# A minibinder against an Acidovorax PEP-CTERM protein

The target is a PEP-CTERM protein-sorting domain-containing protein from Acidovorax: MQKHLALLALAIFVHAGAWAATYTFTGPIYASPLDYTAPCSAGTCANFSTAMRQTGHFTTNQPLPANQSSLDITPYLTSYDFNDGVTSYSMTGANTLLAKANVSTDAAGQIVDTDLVFQRWQTASHGAGDRLSYMSVNFASYFNRPCVSLSSPDICNTFADDGATSHAFAHGSGGWTSDIPAPGGAQSVPVDNPFALLLTATGLLGLALRGRRKLLLKK

The starting design is a 69-residue minibinder: MDIEFSYIDDDGDKVEIDVLDYYIEDLDDETKRITMEAYVKKNGITVFDLVQIIIKGDKIKIKFMFLDN

The site is a set of strands and adjoining loops rich in aromatic side chains, including target Y134, F139, F143, F159 and F169. Polar target residues such as N138, S141, R145, D161 and H171 accompany them. The binder meets this surface mainly through its own strands and the loop bearing M65 and F66.

All structures and effects on binding here are computed predictions, not measurements. Each round mutates the template, meaning the best design so far, and is judged against it.

## The second strand

In round 1, Y23W is a predicted improvement for binding. The binder's tyrosine lies against target F169, A170, H171 and G172 and hydrogen-bonds to the G172 backbone. Tryptophan gives up that bond and A170 but reaches target F139. The pose shifts, and binder F5 leaves target L215. The broader ring plausibly covers this aromatic surface better, and Y23W joins the template.

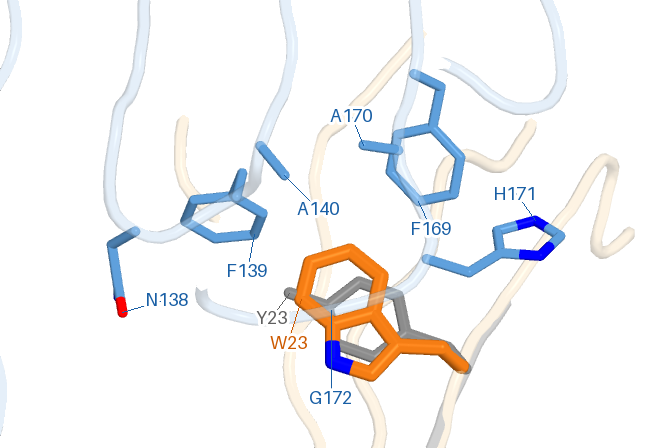
Y23W near target F139, F169, H171 and G172, with the old side chain gray, the new one orange and target residues blue. Here and below, any dashes link polar atoms that lie close in one sampled model; the text goes by what most predictions agree on, which may be fewer bonds.

## The fourth strand and the surrounding aromatic contacts

Introduce F48V in round 2 and what you get is a steep decline in predicted binding. Binder F48, on the fourth strand, rests against target F143 and R145, whereas the valine variant cannot be placed reliably. Valine is probably too short to replace a ring that can pair with both an aromatic and an arginine.

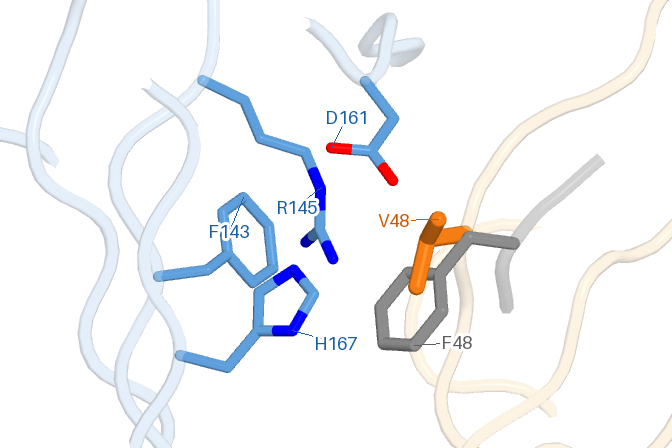
F48V beside target F143, R145, D161 and H167.

Carrying L50K in round 3, the binder is expected to be far weaker than the template. Leucine, on the same strand, contacts target F139 and S141; with lysine, no dependable complex emerges. The likely cost is burying a charge against a largely nonpolar patch.

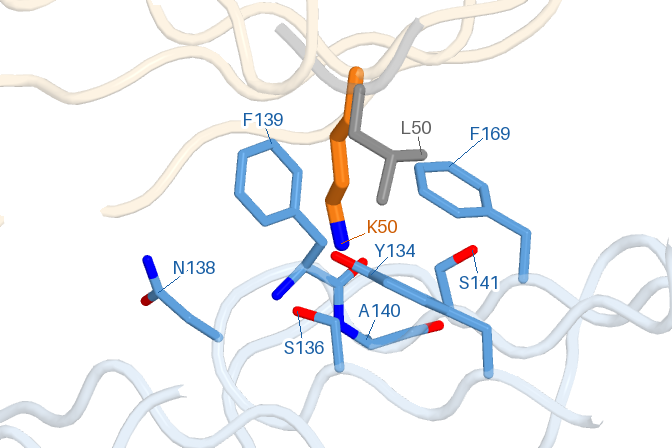
L50K laid onto the template's pose, near target F139, S141 and F169.

For the round 4 variant, Y22Q with F66W, predicted affinity falls sharply. Binder Y22 only grazes target F169 and H171, while the loop residue F66 nestles among target Y134, F143 and F159. The variant's placement is uncertain. Tryptophan may crowd that cluster, but the mutations cannot be judged separately.

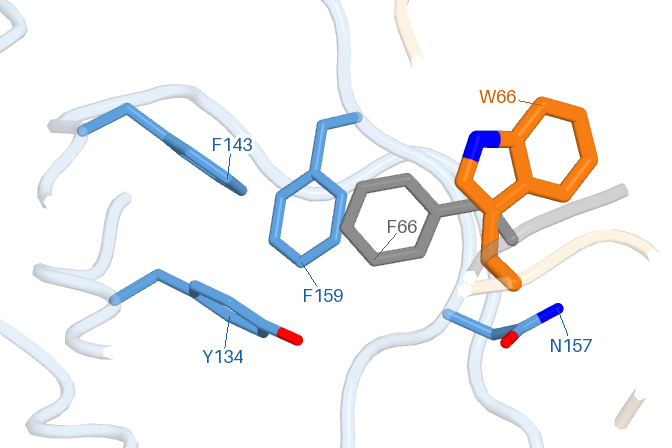
F66W laid onto the template's pose, among target Y134, F143, N157 and F159.

The thing to know about W23S with E37P, in round 5, is that the pair greatly weakens the modelled interaction. In the template, W23 covers target F139, F169, H171 and G172, while third-strand E37 hydrogen-bonds to target S141 and touches F169. The variant has no convincing pose. Serine removes a broad ring, and proline lacks the backbone NH used in strand pairing, so either could be responsible.

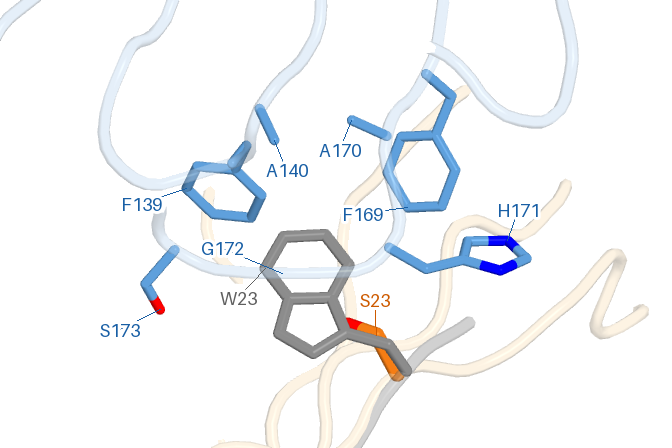
W23S laid onto the template's pose, near target F139, F169, H171 and G172.

Introduced in round 6, F48Y is a major setback for predicted binding. The phenylalanine's fit against target F143 and R145 gives way to an unresolved placement, although only a hydroxyl is added. That group may lack room or a hydrogen-bond partner. Together with valine's result, this suggests a position particular about both shape and polarity.

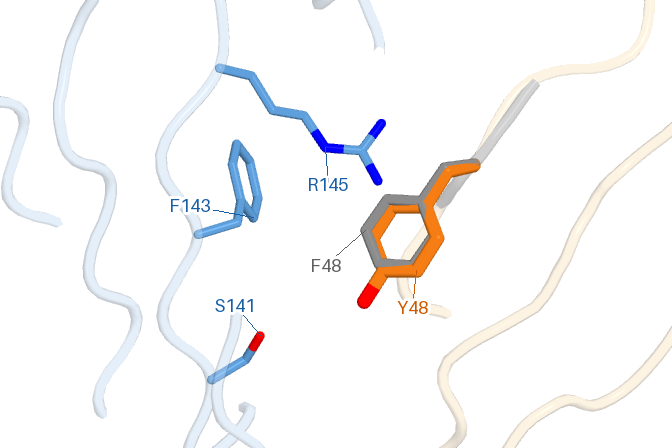
F48Y laid onto the template's pose, beside target S141, F143 and R145.

Make the mutation L50I in round 7 and computed binding declines. Isoleucine keeps target F139 but exchanges S141 for F169; the pose moves, and binder D21 no longer rests on target H171. Since the side chains are equal in size and similarly nonpolar, branching next to the backbone is the probable difficulty. The template still carries only Y23W.

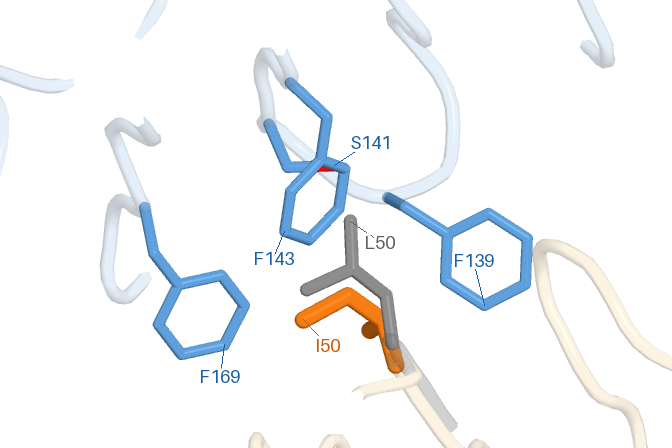
L50I near target F139, S141, F143 and F169, with the old binder laid onto the new pose.

## The third strand and the terminal loop

Carrying T35R and Y39T in round 8, the binder is predicted to be stronger than the template. Binder T35 touches target F139; arginine keeps that contact, lies along target N138 and hydrogen-bonds to its backbone. Binder Y39 only brushes target D161, whereas threonine sits against it and forms a hydrogen bond.

Elsewhere, binder T46 meets target D161, binder L50 reaches target F143, and the backbones of binder F48 and target F159 become hydrogen-bonded. The smaller residue at 39 may let the strands approach more closely. Both mutations are carried forward.

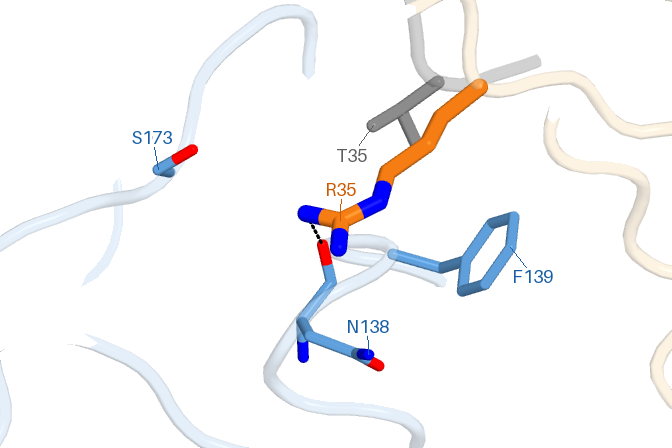
T35R beside target N138, F139 and S173.

For the L67R variant of round 9, predicted affinity stays about level. Neither side chain at this loop position holds a lasting contact with the target, which probably explains the tolerance. Binder N69 gains a hydrogen bond to target K100 without evident benefit, and the template keeps leucine.

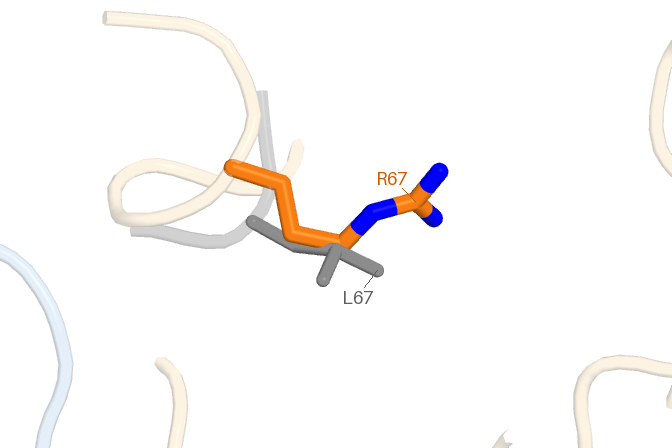
L67R, with no target residue near enough to be drawn.

The point about R35T, in round 10, is that it weakens the predicted interaction. Restored threonine touches target F139 and F169 but loses N138 and its backbone hydrogen bond, while binder L50 picks up target S141. Because T39 remains, this reversal isolates a contribution from R35, probably its long reach to the N138 carbonyl. Arginine stays.

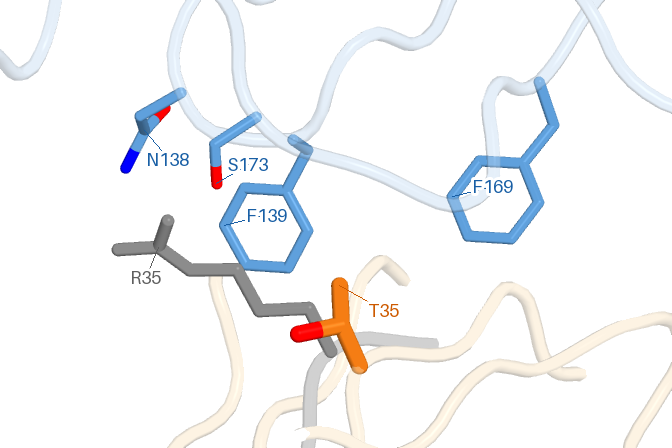
R35T beside target N138, F139 and F169.

Introduced together in round 11, E37K and L50E are a severe setback for modelled binding. The template's E37 bonds to target S141 and touches F169, and its L50 now sits among target Y134, F139 and F143. The variant yields no trustworthy pose. A carboxylate among those rings is probably costly, echoing L50K, though the charge reversal at 37 may contribute.

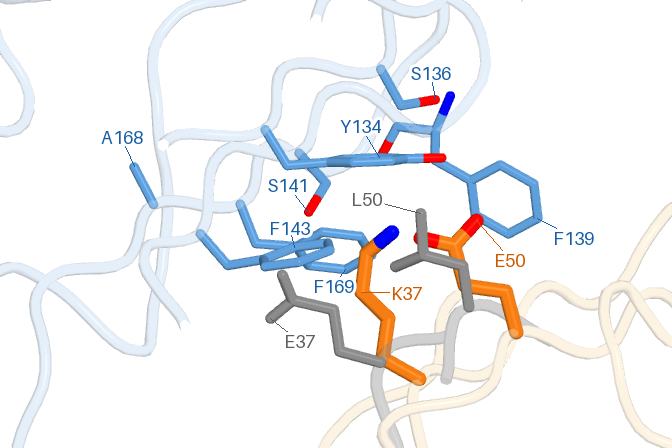
E37K and L50E laid onto the template's pose, near target Y134, F139, S141, F143 and F169.

Introduce R35S and F66L in round 12 and the result is a large drop in predicted binding, with a different pose. Serine loses arginine's hold on target N138 and F139. Leucine still meets target Y134, F143 and F159, but no longer T158. Round 10 suggests that losing arginine explains part of the drop; leucine's share is unknown.

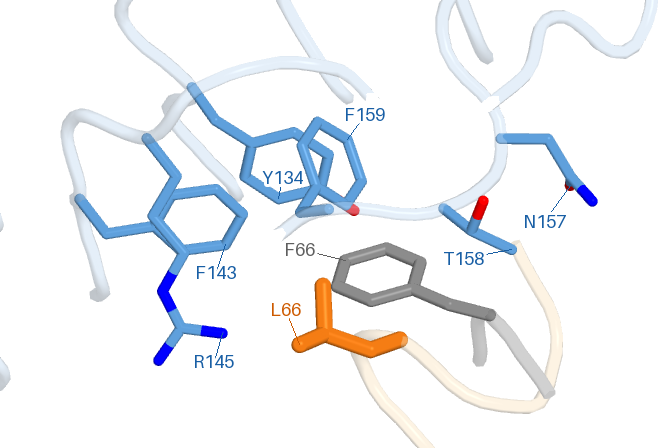
F66L among target Y134, F143, T158 and F159.

## The center of the interface and its margins

With E37M and V47I in round 13, the design is expected to bind more strongly than the template. Methionine gives up glutamate's hydrogen bond to target S141, keeps F169 and adds F143 and H167. Binder V47 scarcely reaches target F159 and D161, whereas isoleucine settles against T158. Binder N69 gains a backbone hydrogen bond to target N157, and binder T46 leaves target D161.

A flexible nonpolar chain plausibly suits the aromatic surroundings of position 37 better than a charge does, but neither mutation is tested alone. Both enter the template.

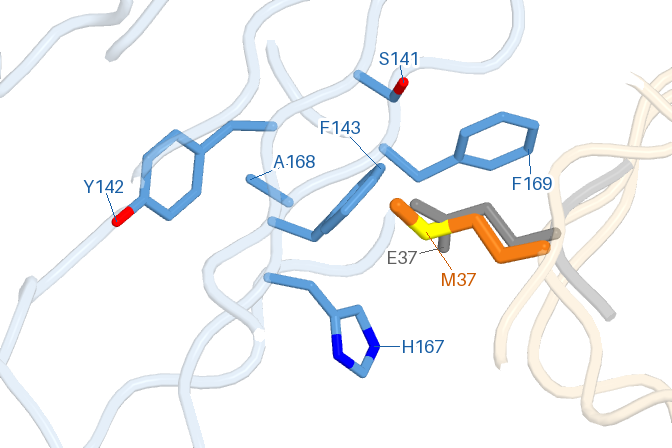
E37M beside target S141, F143, H167 and F169.

For W23T, in round 14, computed affinity falls. Threonine retains target F169 and H171 but loses G172. Binder D21, R35 and M37 also lose their packing against target H171, N138 and F143, respectively. New contacts from binder E25, M37 and F66 to target S173, S141 and T158 do not compensate. The large ring may help seat the neighboring side chains.

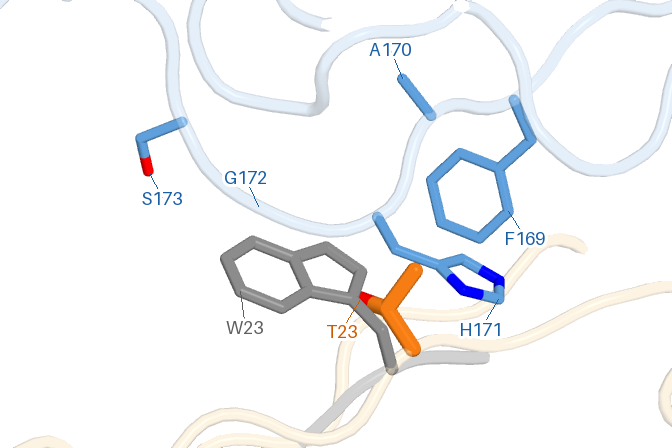
W23T near target F169, H171 and G172.

What matters about Q52G with N69L, in round 15, is that the pair weakens the predicted interaction. Binder position 52 only skims target F139 before and after, while leucine at 69 loses the backbone hydrogen bond to target N157. That loss may count, or glycine may loosen the fourth strand; the contacts do not settle which.

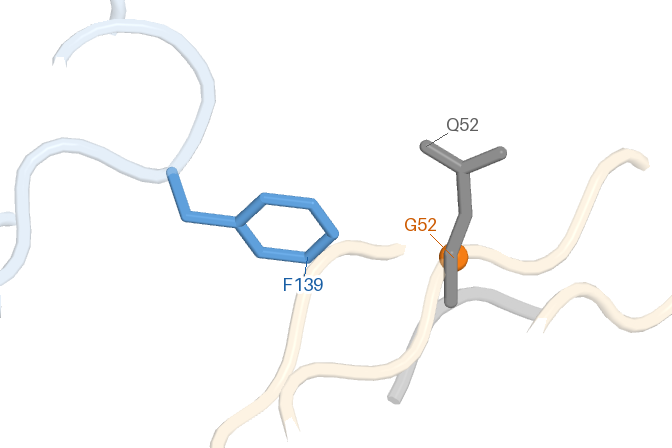
Q52G beside target F139.

Introduced in round 16, M36V and F48D are a large setback for predicted binding. Binder M36 makes only glancing contact with target F139 and F169, and valine holds none. Aspartate at 48 makes backbone hydrogen bonds to target R145 and D161, but loses the ring's packing and the backbone pairing with target F159. It also brings its negative charge close to that of D161.

The pose shifts: binder Y22 and T39 lose their bonds to target H171 and D161, while binder R35 and Q52 gain bonds to target G172 and N138. Ring loss and repulsion are likely causes, consistent with the other mutations at 48, though M36V cannot be excluded.

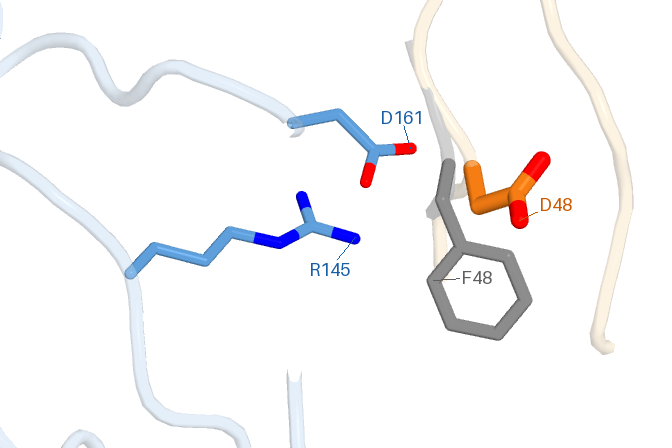
F48D near target R145 and D161, with the old binder laid onto the new pose.

## The interface as a whole

The best design carries Y23W, T35R, E37M, Y39T and V47I: MDIEFSYIDDDGDKVEIDVLDYWIEDLDDETKRIRMMATVKKNGITIFDLVQIIIKGDKIKIKFMFLDN

It is predicted to bind far better than the starting design, and its interface is modelled with confidence.

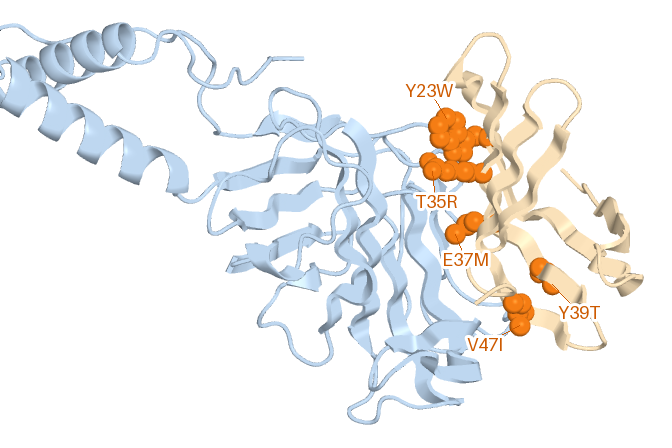
The final complex, with the target pale blue, the binder pale orange and side chains that differ from the start as orange spheres.

The predictions favor a closely fitted nonpolar center. Binder position 48 prefers phenylalanine against target F143 and R145, with its backbone paired to F159. Position 50 prefers leucine against target F139 and F143, and position 23 tryptophan over target F169, H171 and G172. Binder M37 and I47 are favored as a pair. Keeping F66 among the target's rings looks prudent, although it is only ever changed alongside another residue.

Around that center, the predictions favor polar side chains with partners in reach: binder R35 for the target's N138 backbone and, less certainly, T39 for target D161. They disfavor charge or altered branching at 50, a smaller or more polar residue at 48, and short side chains at 23 and 35.